# Side-chain edits at the interface between a minibinder and the protease Prp

The target was the ribosomal processing cysteine protease Prp from Spirochaetales: MIQAEVVLDGGLLKSCRVQGHAGSGPKGSDIVCAAVSVLSRTVLRTLSRREGITVRSEAPERGILLLEAEGIGGSREFLAAAGAFLCEGLLSVAEEYPEFCQVTIERRN

The starting design was a minibinder of 86 residues: MSSSDAVKLLRLIKRVFKRVIKNGGKSSKSFVYFLKHVFPNMIKEFKDDDDDDDDDDDELEEILEEFMKEFKEFMKKKLDIDFDFD

Predicted starting complex, target first:
């Protein structure tokens, strides 16, 4: 079971935590791991290349990814777009593979 | 990953973009700019996450090229965006 937690602050992507392991079992579990990895790493790469956005990431243990982001000024709309993309992406994976992926989206003011 | 799994993953990613465009701000310059940049970076991450399996290299590359062509046409039609993946 992959568990993804996304935190949006005022609609801006603040953090994403991905944890768990779909296992080395059925091929469906491999797709879930790949999809979540591609989505999260793509957002990380895109934000890290954008001026006005600070992004940090850690992989403290195997099967755990932590991403934190912060933006200033005009770059905040870009960060909001990143949040929307990541949430829709993770929700799409969970919708297709509910036994392997669970997504929680926390909205803060 | 196998070629069948790669096709499934790419179809899922295509669906993600369709939903993001449908649910996102259509006329937001920042949103369109984000979409223009995220797709090439995703292709890079997809290639970086790929297994080092020699048997499927040519087939995977063909599948990826077809996906990129299809996505380019979609983005041009929906958002009038011309992608250059090189």
């Amino acid at each position: 079971m992959i568990q993804a937690e996304v935190v949006l602050d005022g609609g801006l992507l603040k953090s994403c935590r991905v944890q768990g392991h779909a296992g080395s079992g059925p091929k469906g579990s491999d797709i879930v791991c790949a999809a979540v990895s591609v989505l999260s790493r793509t957002v990380l790469r895109t934000l890290s290349r954008r001026e006005g956005i600070t992004v940090r990431s850690e992989a403290p243990e195997r099967g755990i990814l932590l991403l934190e982001a912060e933006g200033i000024g005009g770059s905040r709309e870009f960060l909001a777009a990143a949040g929307a993309f990541l949430c829709e992406g993770l929700l799409s994976v969970a919708e297709e593979y509910p036994e392997f992926c669970q997504v929680t989206i926390e909205r803060r003011n | 990953m196998s070629s069948s799994d790669a096709v499934k993953l790419l179809r899922l990613i295509k669906r993600v973009f369709k939903r993001v465009i449908k649910n996102g701000g259509k006329s937001s310059k920042s949103f369109v700019y984000f979409l223009k940049h995220v797709f090439p970076n995703m292709i890079k991450e997809f290639k970086d996450d790929d297994d080092d399996d020699d048997d499927d290299d040519d087939e995977l590359e063909e599948i990826l090229e077809e996906f990129m062509k299809e996505f380019k046409e979609f983005m041009k039609k929906k958002l009038d965006i011309d992608f250059d993946f090189d």

The site was largely helical, with a nonpolar patch around target F78, A81, A82 and F85. It also included an acidic group of target residues (E88, E95 and E96), met by binder helix 1, and a basic group (R41, R45 and R49), met by binder helix 2.

All structures and effects described here were model-based predictions, and none was tested experimentally. Each variant was made from, and compared with, the best design up to that point, termed the reference. Edits always refer to binder positions.

## 1. M42→Y

In helix 2, binder M42 rested against target T42. The M42→Y variant was predicted to bind more weakly than the reference. The tyrosine only grazed target V38 and T42. Although binder V38 gained contact with target T42, other interactions disappeared, including the salt bridge from binder D48 to target R45. The rigid ring probably fitted less well than the flexible methionine.

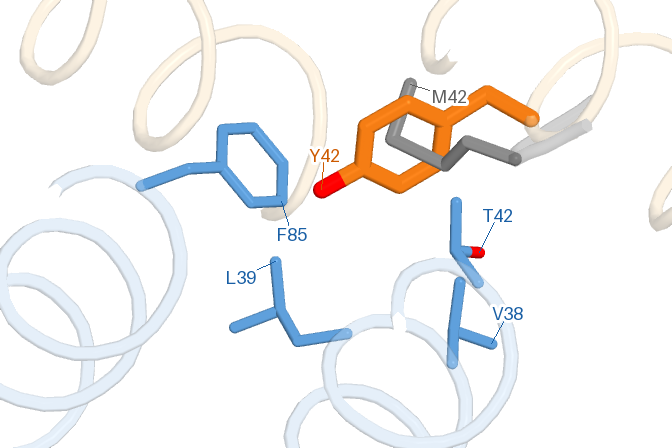
M42→Y is shown with the old side chain in gray, the new one in orange, and target V38, L39, T42 and F85 in blue. Dashes in these pictures mark polar contacts in a single prediction; a bond that most other predictions lack is treated as absent in the text.

## 2. F34→L

Binder F34, in helix 2, lay among target T46, F78, A81, A82 and F85. Relative to the reference, F34→L weakened the modelled interaction. Leucine kept target F78, A81 and A82 but no longer reached T46 or F85, while binder V38 picked up target T46. The smaller side chain seemed to fill this broad nonpolar patch less completely.

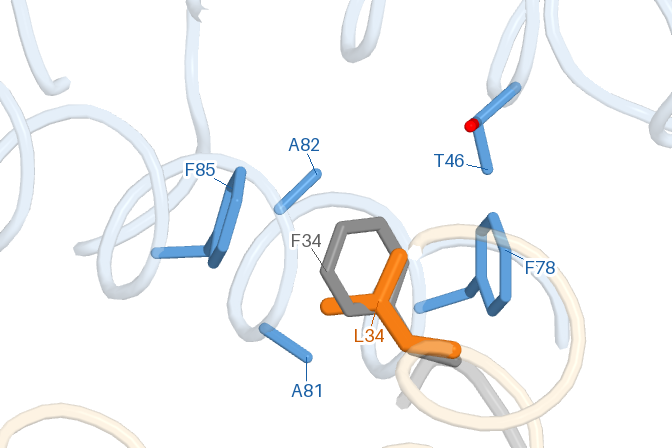
F34→L is shown with target T46, F78, A81, A82 and F85.

## 3. D5→E/N23→Y/F34→L

This variant combined F34→L, at the nonpolar patch, with D5→E/N23→Y in helix 1, where D5 had brushed target I31 and N23 had hydrogen-bonded to target E88. So edited, the binder was expected to bind less readily. Binder E5 met target I31 but approached the like-charged target D30, and binder Y23 lay against target E88 without the hydrogen bond. The leucine reached target F85 this time. Any of the edits could have contributed, although F34→L had already been unfavorable alone.

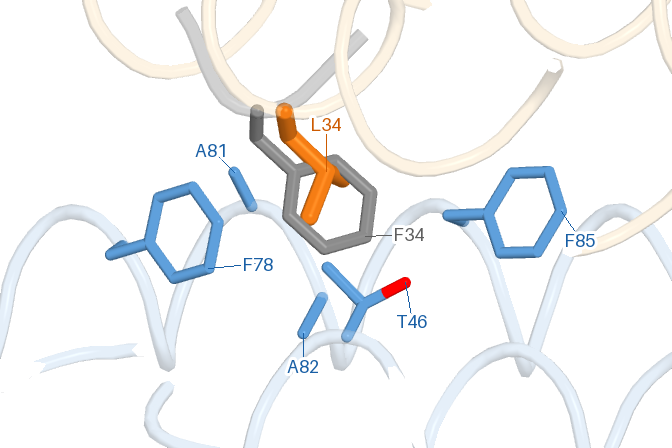
The F34→L edit of this variant is shown among target T46, F78, A81, A82 and F85.

## 4. S28→L

Binder S28 lay in a loop and had no stable contact with the target. S28→L was computed to be unfavorable for binding. Leucine found no partner either, and the salt bridges from binder D48 and D49 to target R45 and R41 were lost. An indirect effect on the placement of helix 2 was possible, but the local contacts offered no explanation.

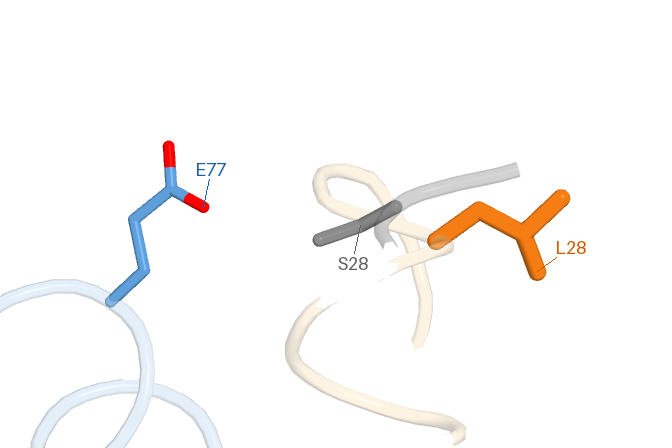
S28→L is shown with target E77.

## 5. L12→H

In helix 1, binder L12 made only glancing contact with target A35, V93 and E96. For the L12→H variant, the predicted strength of binding fell. Histidine lay against target S92, V93 and E96 and hydrogen-bonded to E96, while binder D49 lost its salt bridge to target R41. Partly burying a polar ring may have cost more than the new contacts returned.

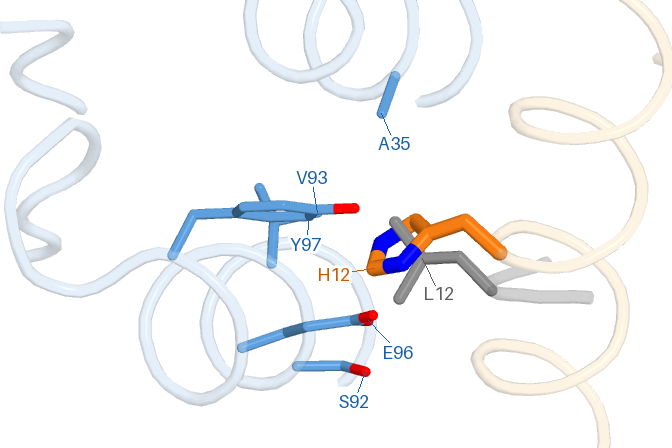
L12→H is shown with target A35, S92, V93, E96 and Y97.

## 6. L12→H/N23→K/F34→W

L12→H/N23→K/F34→W replaced the leucine near target V93, the asparagine bonded to target E88 and the phenylalanine on the nonpolar patch. Against the reference, predicted binding was far weaker. The binder could not be placed reliably, so no new contacts could be assigned. Tryptophan may have been too bulky, but its effect was inseparable from those of the lysine and the previously unfavorable histidine.

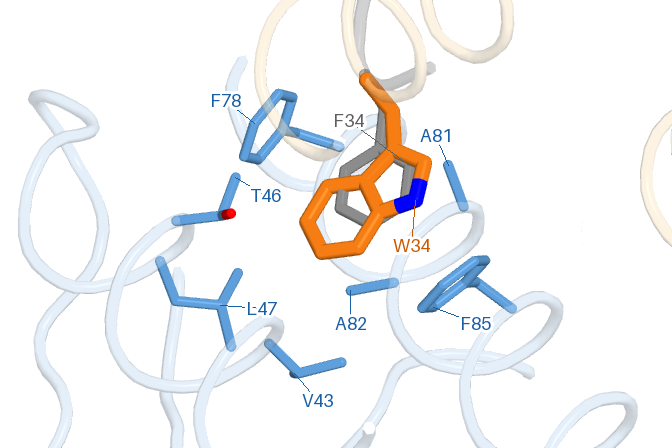
The F34→W edit is shown with target residues including T46, F78, A81, A82 and F85.

## 7. V20→G

Binder V20, in helix 1, sat against target F85 and E88. Compared with the reference, V20→G made the computed interaction far weaker, and no dependable bound arrangement emerged. Glycine removes the nonpolar side chain and tends to destabilize helices, so both the cover over target F85 and the shape of helix 1 may have suffered.

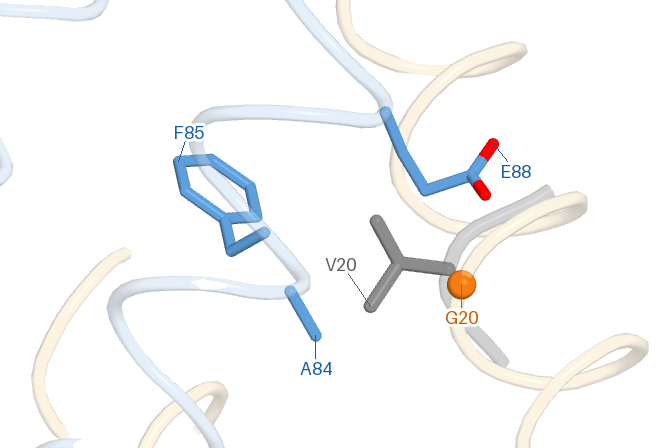
V20→G is shown with target A84, F85 and E88.

## 8. L12→M

L12→M replaced the helix 1 leucine that skimmed target A35, V93 and E96. The edited binder was predicted to bind about as before, and the edit was not retained. Methionine contacted target V93 and Y97, and binder M42 gained contact with target F85. Taken with the histidine result, this suggested that nonpolar character mattered more at binder position 12 than additional contacts did.

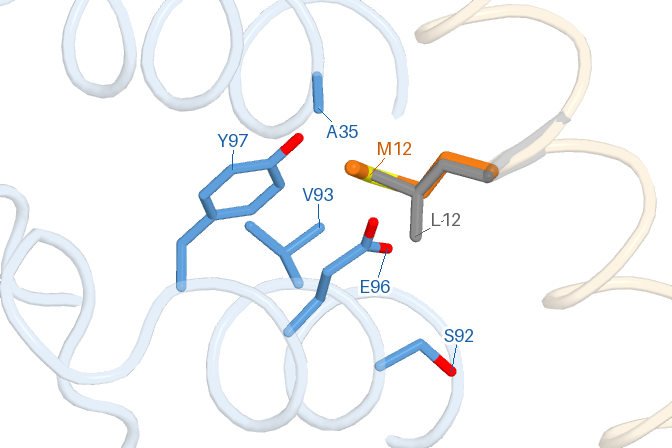
L12→M is shown with target A35, S92, V93, E96 and Y97.

## 9. G24→L

Binder G24, in helix 1, had no stable contact with the target. G24→L was modelled as strongly favorable, and this variant became the reference. Leucine settled against target A84 and E88, one helical turn beyond binder V20. It probably extended the buried surface over the small alanine and the aliphatic part of the glutamate, and replacing glycine may also have steadied the helix.

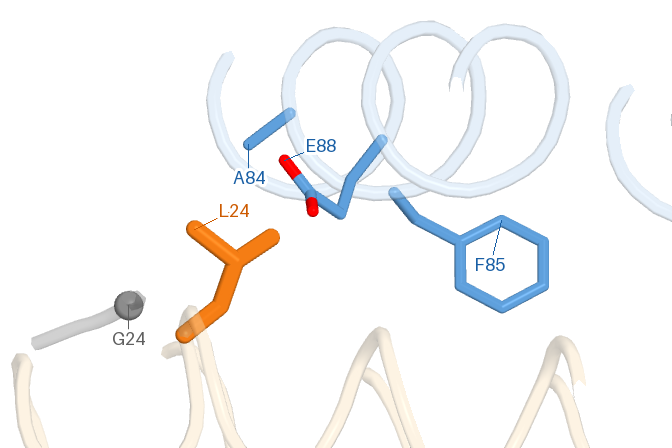
G24→L is shown with target A84, F85 and E88.

## 10. R19→Y/N41→S/E45→I

In helix 1, binder R19 touched target S92 and paired with target E95. In helix 2, binder N41 contacted target R45 and T46, while binder E45 formed salt bridges with target R41 and R45. With R19→Y/N41→S/E45→I, the expected strength of binding dropped sharply. Serine preserved the asparagine's contacts, but tyrosine and isoleucine retained packing without the salt bridges, and binder D48 also lost target R45. Reduced charge complementarity was the likely cause, though no single edit could be blamed.

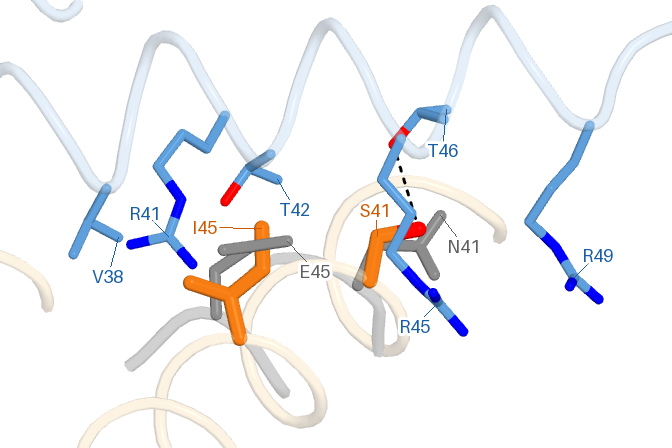
N41→S/E45→I is shown with target V38, R41, T42, R45, T46 and R49.

## 11. N41→D

Binder N41 lay against target R45 and hydrogen-bonded to target T46. The N41→D variant and the reference were roughly equivalent in predicted binding, so the reference stood. Aspartate kept both contacts and added a salt bridge to target R49. Elsewhere, binder I13 and V38 gained packing, whereas binder E45 lost packing and D48 lost its salt bridge. These changes may have cancelled out.

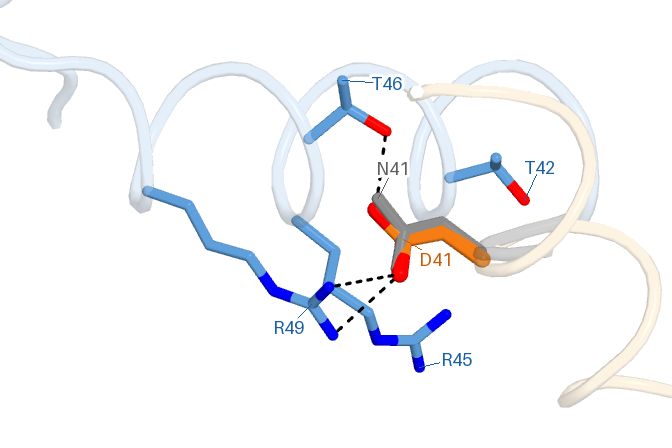
N41→D is shown with target T42, R45, T46 and R49.

## 12. Y33→L

In the reference, binder Y33 of helix 2 only brushed target R50. Y33→L left the modelled interaction neither clearly stronger nor weaker, and was not kept. Leucine made no lasting target contact, which suggested that the tyrosine had contributed little in this design.

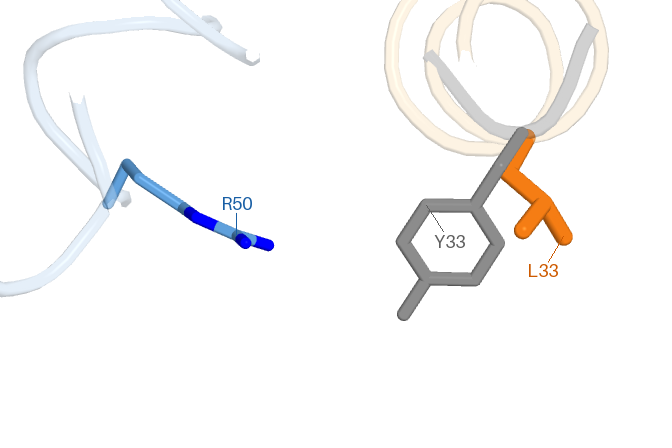
Y33→L is shown with target R50.

## 13. H37→E

Binder H37, in helix 2, leaned on target F78. Carrying H37→E, the binder was predicted to bind more readily, and it became the reference, with G24→L retained. Glutamate still touched target F78 and showed no new salt bridge, so the contacts alone did not explain the gain. A negative charge plausibly suited the neighborhood of target R49 and R50.

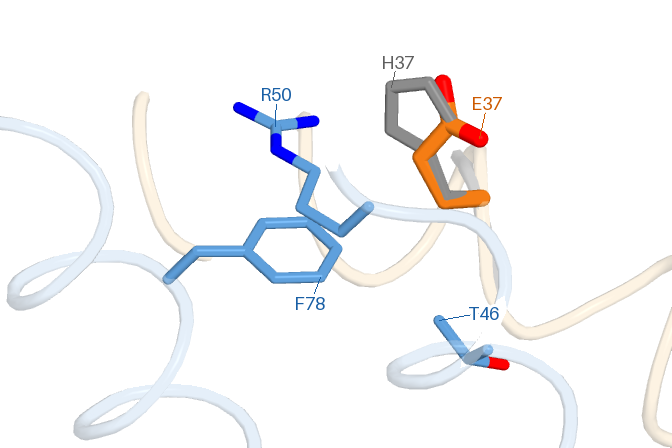
H37→E is shown with target T46, R50 and F78.

## 14. S30→E

Binder S30, in helix 2, touched and hydrogen-bonded to target E77. S30→E had essentially no computed effect on binding, and the reference was unchanged. The hydrogen bond gave way to a close approach of like charges. Exposure to solvent at the edge of the site may have softened this repulsion.

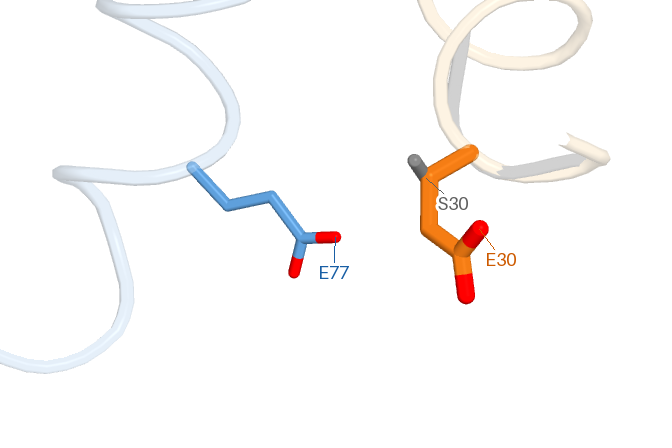
S30→E is shown with target E77.

## 15. S30→E/N41→D/D50→I

S30→E/N41→D/D50→I altered the serine bonded to target E77, the asparagine contacting target R45 and T46, and a loop aspartate without a stable target partner. The predicted strength of binding grew, and all three edits entered the reference. Binder D41 and E37 both formed salt bridges with target R49, and binder K44 no longer crowded that arginine. Binder E30 lay near target E77, while binder I50 made no steady contact.

Better charge pairing around target R49 was a plausible reason. However, S30→E alone had been neutral, as had N41→D before E37 was present, and D50→I was never examined alone. The gain could therefore be assigned only to the combination.

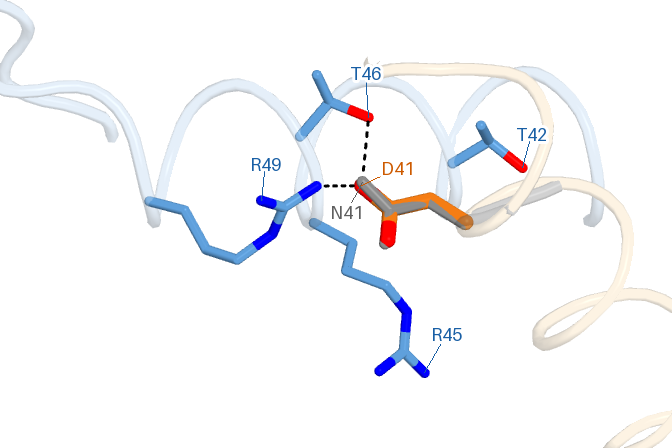
The N41→D edit of this variant is shown with target T42, R45, T46 and R49.

## 16. F17→Y/D48→E/D49→I

Binder F17, in helix 1, rested on target F85. In helix 2, binder D48 paired with target R45, and binder D49 grazed target A34 and V38. F17→Y/D48→E/D49→I was about equivalent to the reference in modelled binding and was not adopted. Tyrosine kept the contact with target F85, glutamate kept the salt bridge, and isoleucine lay against target A34, V38 and R62. The edits could have been individually neutral or mutually offsetting.

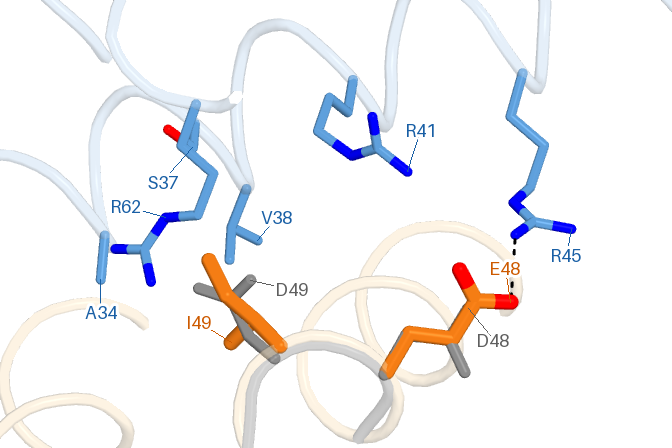
D48→E/D49→I is shown with target A34, S37, V38, R41, R45 and R62.

## 17. E30→K

Binder E30 sat close to the like-charged target E77. Relative to the reference, E30→K made no clear difference to the predicted interaction and was not carried forward. Lysine lay against target E77 and formed a salt bridge with it. Since serine, glutamate and lysine performed similarly, charge pairing here appeared to matter little.

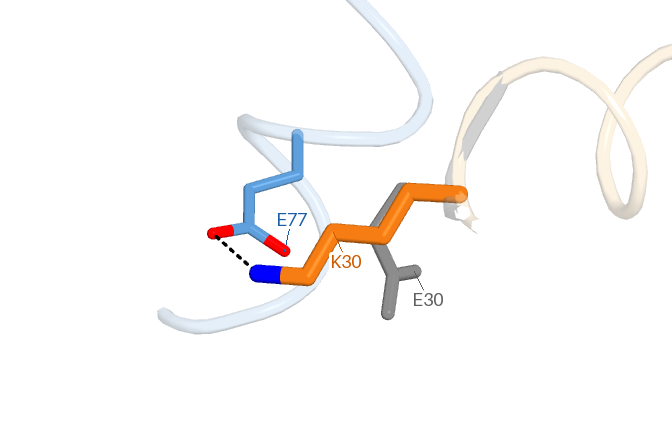
E30→K is shown with target E77.

## 18. F17→Y

F17→Y alone added a hydroxyl to the binder ring that contacted target F85. The resulting binder was expected to bind far less readily, and the reference stood. Tyrosine still touched target F85, and binder E30 gained a salt bridge to target R50, so the contacts did not account for the loss. Burying the hydroxyl may have been costly. If so, D48→E/D49→I had presumably compensated for it, or helped accommodate it, in variant 16.

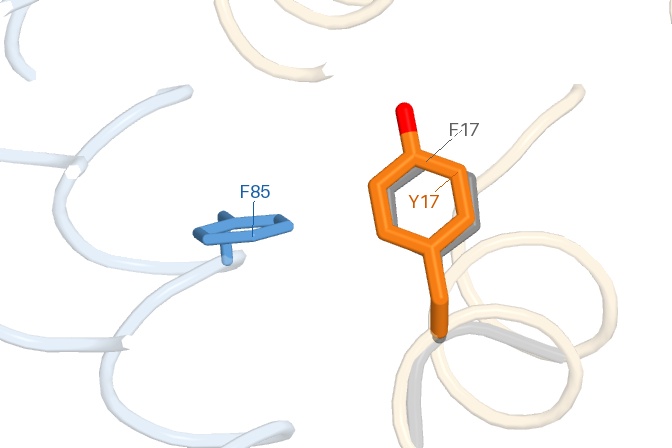
F17→Y is shown with target F85.

## The final design and the preferences of the site

The best design was variant 15, which carried G24→L/S30→E/H37→E/N41→D/D50→I. It was predicted to bind far better than the starting design, and its interface was modelled with confidence.

Its sequence was: MSSSDAVKLLRLIKRVFKRVIKNLGKSSKEFVYFLKEVFPDMIKEFKDDIDDDDDDDDELEEILEEFMKEFKEFMKKKLDIDFDFD

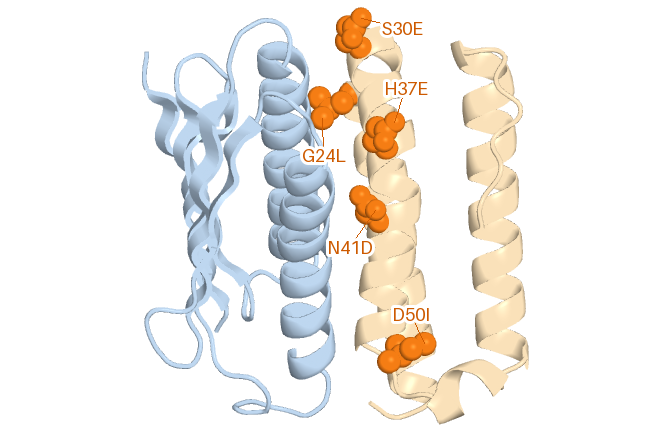
The whole final complex is shown with the target in pale blue, the binder in pale orange, and the side chains that differ from the start as orange spheres.

The predictions favored a nonpolar core around target F85, supplied by binder F17, V20, F31, F34, L35 and V38. Phenylalanine was preferred to the alternatives tried at binder positions 17 and 34, and valine to glycine at 20. Leucine at 24, covering target A84 and E88, gave the largest gain from a single edit. Binder position 12 accepted leucine or methionine, and methionine suited position 42.

Around this core, the predictions favored complementary charges. Acidic binder residues at 37, 41, 45 and 48 faced target R45 and R49, although D41 was part of a gain only in combination. Binder R15 and R19 paired with target E96 and E95, and binder N23 hydrogen-bonded to target E88. Binder positions 30 and 33 tolerated the replacements tried.

The predictions disfavored shrinking the core side chains, placing polar rings at binder positions 12, 17 or 42 as single edits, putting leucine at loop position 28, and the combined edit that removed the charges at 19 and 45. An added hydrogen bond or salt bridge was not in itself enough to improve predicted binding.